# Minibinder variants against a Bacteroidota peroxiredoxin

The target was a thioredoxin-dependent peroxiredoxin from Bacteroidota.

Target sequence: MVTLKEGDKAPSFSSTDQDGKKISLADYKGKKVVLYFYSEAGSPTCTIESCNLRDNYGSLTKNGFEVVGVSPDSEMVQKKFETKYKLPFPLIADTTHEVLEKYGVWDQKKLFGREYMGVLRTTFVIDEKGVIRKIFSKPKNKAHAEEILASFS

Starting binder: SIFDEFIRELREAEDMDLNDIVDAGFRLLRILDGFGLRGDPRVRRWRRRMRRFLEREDDVETPEDHRRFHREIVRLAVPLRRRLERAVRRALGQ

All structures and binding outcomes here were computed, with no experimental measurements behind them.

## Candidate 1

The mutations E9→S, N19→S, R27→Y and D58→Q decreased predicted affinity, leaving the starting design as the incumbent. Binder D58 had hydrogen-bonded along the target's K140–A143 loop, whereas the longer, neutral glutamine only rested against K142. The binder also lost R27's salt bridge to target E40 and N19's hydrogen bond to target R121. Any of these losses could have contributed.

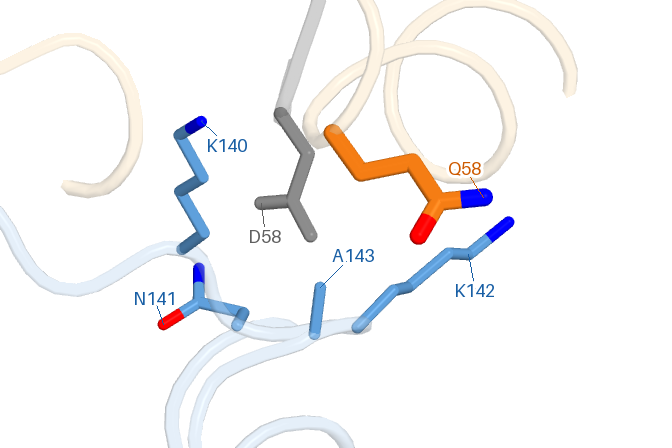
D58→Q beside target K140–A143, with the old side chain gray, the new one orange and target residues blue. The close-ups each come from a single predicted structure, whose polar contacts are dashed; the description keeps to bonds found in a majority of the models.

## Candidate 2

M16→V left predicted affinity essentially unchanged and was not adopted. Both side chains at this binder loop position merely grazed target K110 and L111, so little contact was at stake.

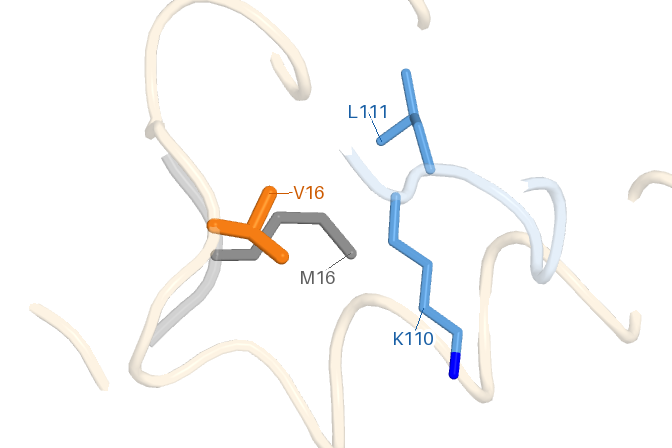
M16→V near target K110 and L111.

## Candidate 3

Combining F6→M, E9→G, M16→V and E57→V increased predicted affinity and produced a new incumbent. In binder helix 1, position 6 gave up its packing against target F112, and position 9 its hydrogen bonds to the F112 and G113 backbone. In helix 3, position 57 lost a hydrogen bond to target N141. Although binder D23 added contact with target S43, the changes were mostly losses and did not explain the gain.

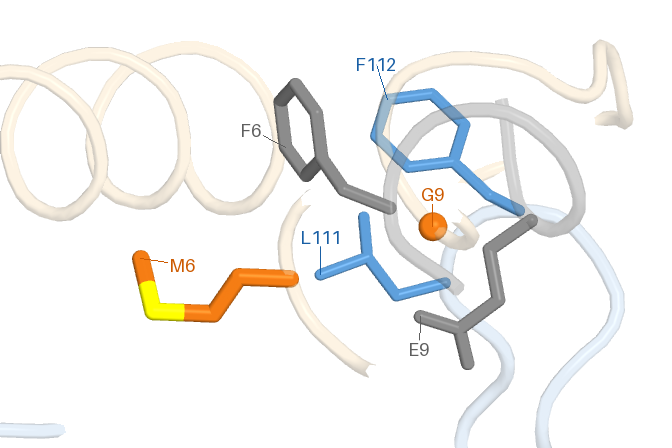
E9→G and F6→M near target L111 and F112, with the old binder overlaid on the new pose.

## Candidate 4

With E5→I, predicted affinity held about level, and the incumbent stayed. The helix 1 glutamate had formed a salt bridge with target R114, while isoleucine found no lasting partner. That charge pair was apparently dispensable.

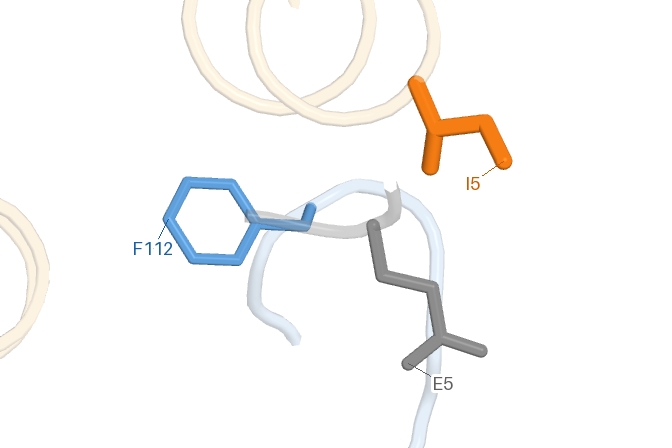
E5→I and target F112, with the old binder overlaid on the new pose.

## Candidate 5

D20→S, D23→H, F26→W and D58→L decreased predicted affinity sharply and were discarded. In the incumbent, the binder's D20 paired with target K109, its D23 hydrogen-bonded to target S43 and T45, its F26 lay against target P44, and its D58 bound the target's K140–K142 loop. The mutant could not be placed reliably on the target, so its contacts could not be interpreted.

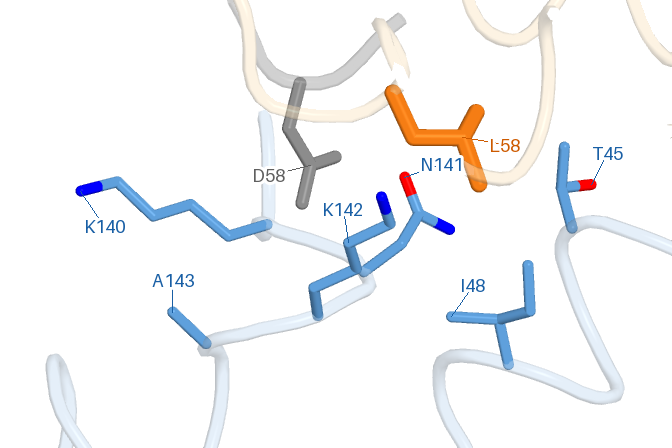
D58→L with target T45, I48 and K140–A143.

## Candidate 6

The single mutation I21→E increased predicted affinity and joined the incumbent. Isoleucine in binder helix 2 had only skimmed target L111, whereas glutamate lay against both L111 and F112. Salt bridges also appeared from binder E12 to target K110 and from binder D17 to target K109. Glutamate's methylene groups can meet nonpolar surfaces, and its charge may have suited this lysine-bearing stretch of the target.

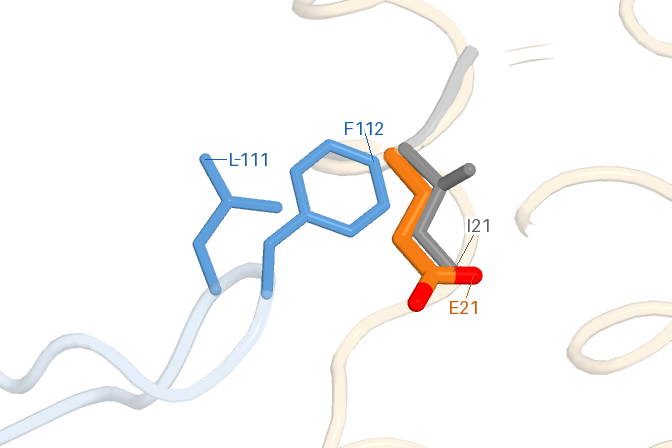
I21→E beside target L111 and F112.

## Candidate 7

After R8→A, D23→A, E61→R and R81→A, predicted affinity decreased greatly, and the incumbent stood. Binder D23, in helix 2, had hydrogen-bonded to target S43 and T45, including the T45 backbone. Aspartate suits the start of a helix, where backbone NH groups lack partners, and alanine offers no equivalent. This loss was a plausible cause, though not an isolated one: binder R8's bond to the target G113 backbone also disappeared.

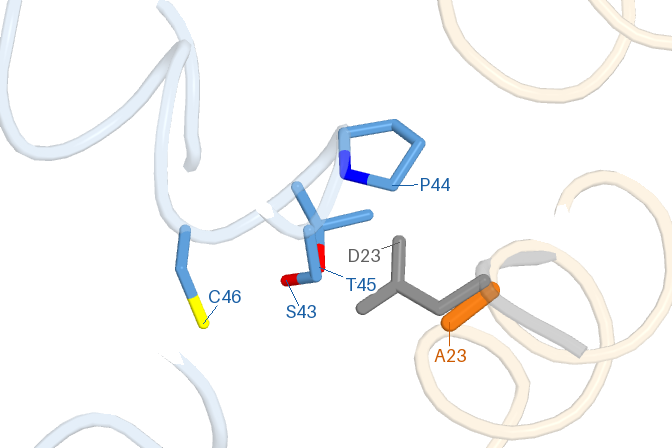
D23→A beside target S43, P44, T45 and C46.

## Candidate 8

Pairing E21→W with R27→D decreased predicted affinity, so neither was kept. Tryptophan retained contact with target L111 but not F112, and binder D17 lost its bridge to target K109. Further along helix 2, aspartate turned a salt bridge with target E40 into a meeting of negative charges, which was probably unfavorable.

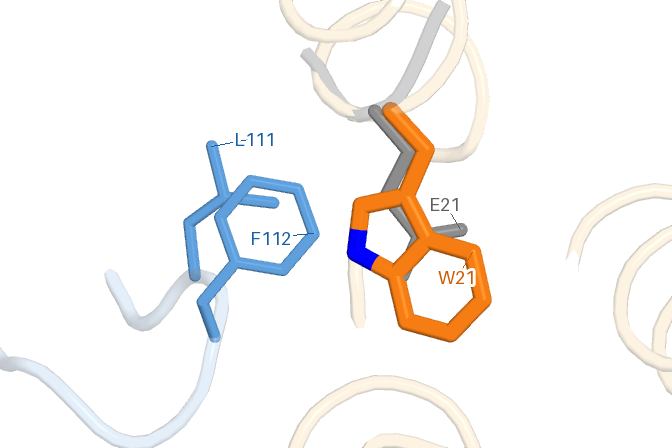
E21→W beside target L111 and F112.

## Candidate 9

D20→W, L54→Q, V57→Q and V74→Y brought a large decrease in predicted affinity and were dropped. Tryptophan spread across target K109, L111 and Y116 but could not replace aspartate's salt bridge to K109. Binder position 54 became polar beside target P44 and I48, and position 74 lost contact with target F112. The broader contact at position 20 evidently did not offset the combined costs.

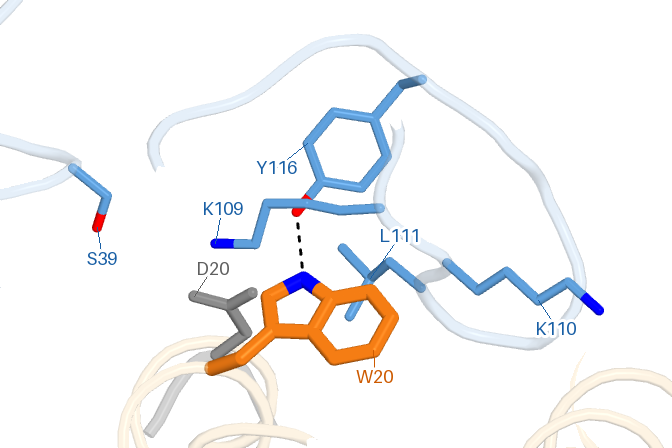
D20→W among target K109, K110, L111 and Y116.

## Candidate 10

A77→L made no appreciable difference to predicted affinity, and the incumbent remained. Alanine in binder helix 4 already touched target F112, and the larger leucine met the same residue without evident benefit.

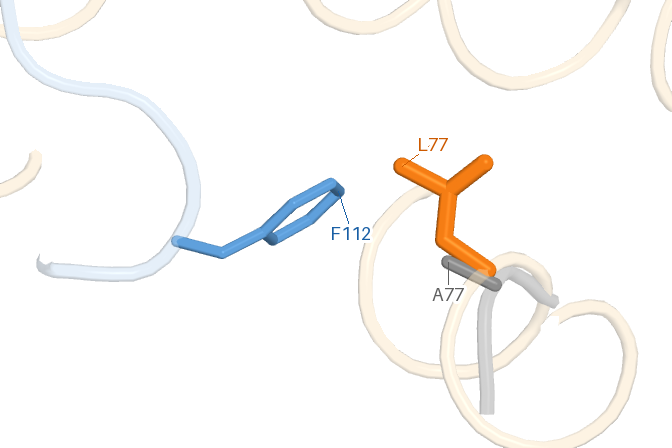
A77→L beside target F112.

## Candidate 11

Together, I31→Q, L54→A, A77→L and R81→L left predicted affinity about the same and were not carried forward. Binder L54 had covered target P44, T45 and I48, but alanine scarcely reached I48. Meanwhile, binder L81, M6 and L10 gathered against target F112, while Q31 and L77 made no persistent contact. A loss at one patch may have cancelled a gain at the other.

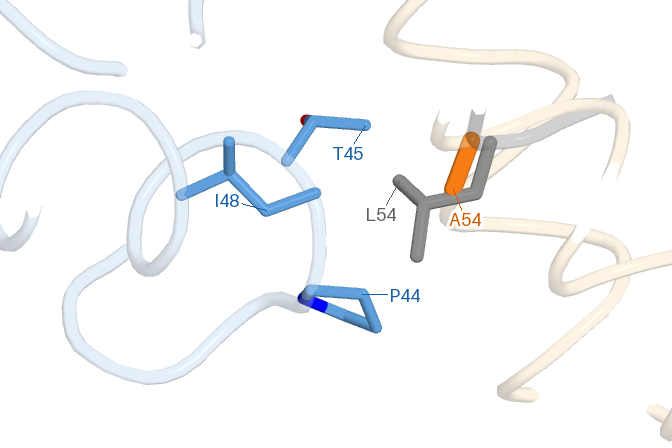
L54→A facing target P44, T45 and I48.

## Candidate 12

The set R8→E, R27→K, M50→Y and A91→R roughly matched the incumbent in predicted affinity and did not displace it. Lysine preserved the salt bridge to target E40, suggesting that either positive side chain could serve. Binder position 8 lost its bond to the target G113 backbone, and positions 50 and 91 stayed out of steady contact.

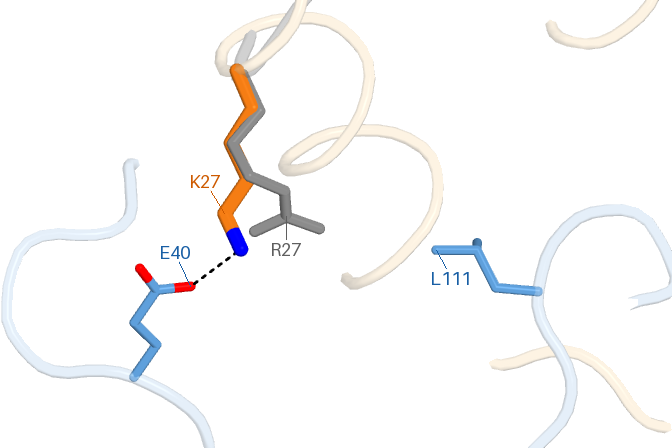
R27→K with target E40 and L111.

## Candidate 13

When R8→E accompanied E21→L, predicted affinity decreased, and the pair was rejected. Leucine did not maintain glutamate's contacts with target L111 and F112. The links from binder D17 to target K109 and from binder D20 to target Y116 also broke. Because candidate 12 had tolerated R8→E, position 21 was the likelier cause.

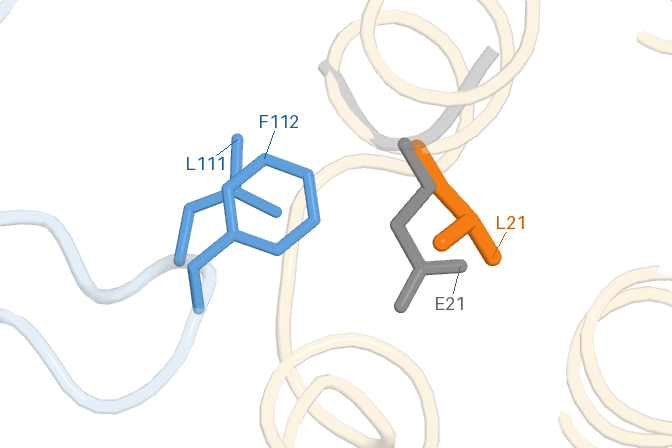
E21→L beside target L111 and F112.

## Candidate 14

E12→D, D20→Y, V57→S and E61→W decreased predicted affinity steeply, leaving the incumbent in place. Tyrosine reached the target R121 backbone, and serine hydrogen-bonded to target N141. However, binder positions 17 and 20 lost their salt bridges to target K109, and position 12 its bridge to target K110. As in candidate 9, an aromatic ring seemed a poor substitute for D20, although the other mutations clouded the comparison.

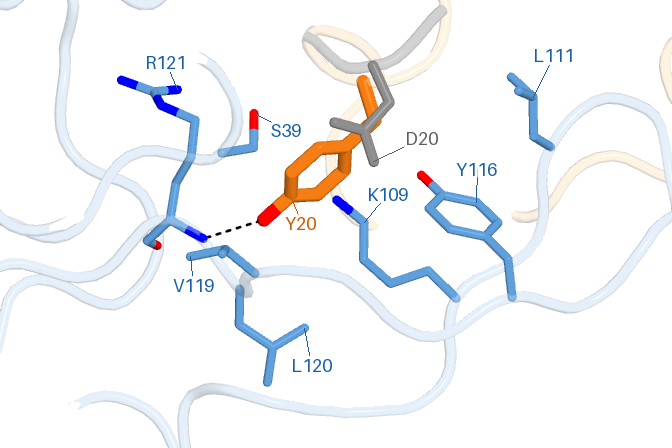
D20→Y among target K109, L111, Y116 and R121.

## Candidate 15

With A77→L and R81→L, predicted affinity increased, and this candidate became the incumbent. Binder R81, in helix 4, had sat near the like-charged target R114. Leucine removed that charge and settled against target F112, as did binder M6 and L10. Binder L77 only brushed the ring, and E21 lost its packing against the target.

Since A77→L alone had been neutral, R81→L probably drove the gain, perhaps with help from its neighbor. Candidate 11 had contained both mutations, implying that L54→A, I31→Q or the two together had offset their benefit.

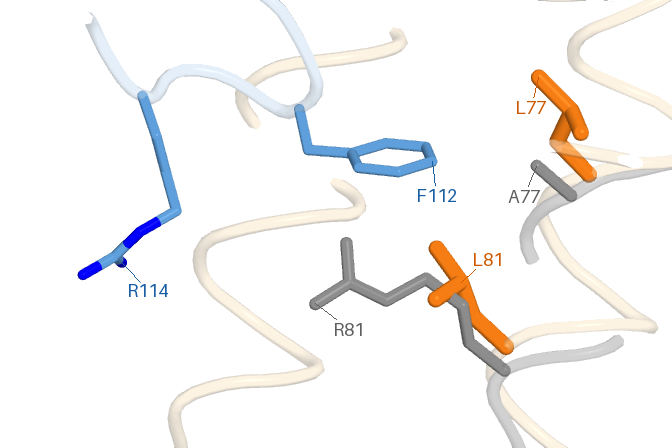
R81→L and A77→L near target F112 and R114.

## Candidate 16

D23→L, F26→I, D58→Q and L77→F caused a large decrease in predicted affinity and were set aside. Leucine at binder position 23 still touched target S43–T45 but lacked aspartate's hydrogen bonds, and Q58 lost the bonds to the target's K140–K142 loop. Binder I26 kept contact with target P44 and F77 met target F112, making the polar losses the more plausible explanation.

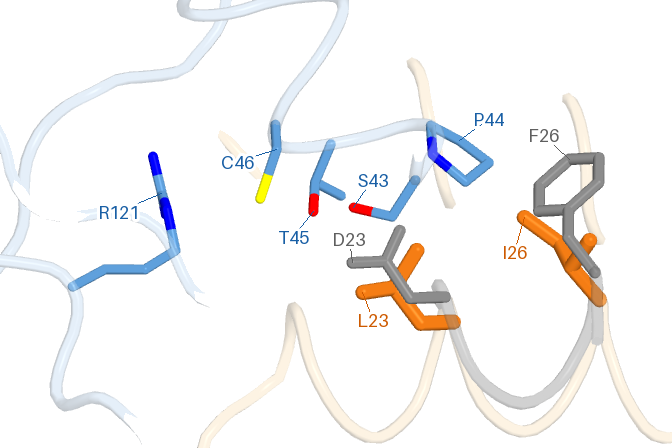
D23→L and F26→I near target S43–C46 and R121.

## Candidate 17

Following V22→D, predicted affinity was practically unaltered, and the incumbent was retained. Valine in binder helix 2 had rested against target T45, which aspartate hardly reached, suggesting that this contact contributed little.

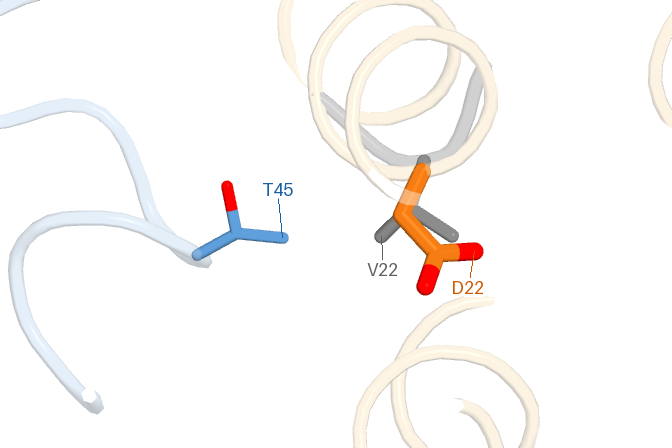
V22→D beside target T45.

## The resulting design and the target's preferences

Candidate 15 was the best overall, with a large increase in predicted affinity over the start. It carried F6→M, E9→G, M16→V, I21→E, E57→V, A77→L and R81→L.

Final binder: SIFDEMIRGLREAEDVDLNDEVDAGFRLLRILDGFGLRGDPRVRRWRRRMRRFLERVDDVETPEDHRRFHREIVRLLVPLLRRLERAVRRALGQ

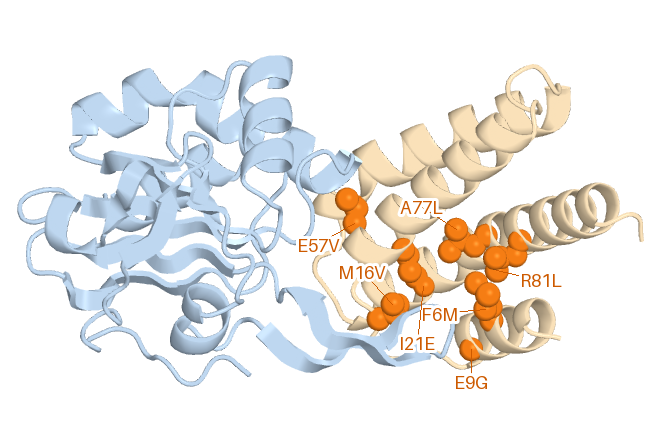
The final complex, with the target pale blue, the binder pale orange and side chains that differ from the start as orange spheres.

The predictions favored three binder aspartates: D20 for target K109 and Y116, D23 for target S43 and T45, and D58 for the target's K140–K142 loop. Every candidate that replaced one fared worse, though always alongside other mutations. Supporting them were an acid at binder position 17 for target K109, an amide at 19 for target N141, and a positive side chain at 27 for target E40. Glutamate was preferred to the hydrophobic residues tried at binder position 21, although its direct contacts did not persist.

Nonpolar side chains were favored at two patches. Binder M6, L10, A24 and L81 surrounded target F112, while binder F26 and L54 covered the target helix bearing P44, T45 and I48. The models argued against trading the three aspartates for neutral or bulky residues and, more tentatively, against shrinking binder L54 or placing like charges beside target E40 and R114.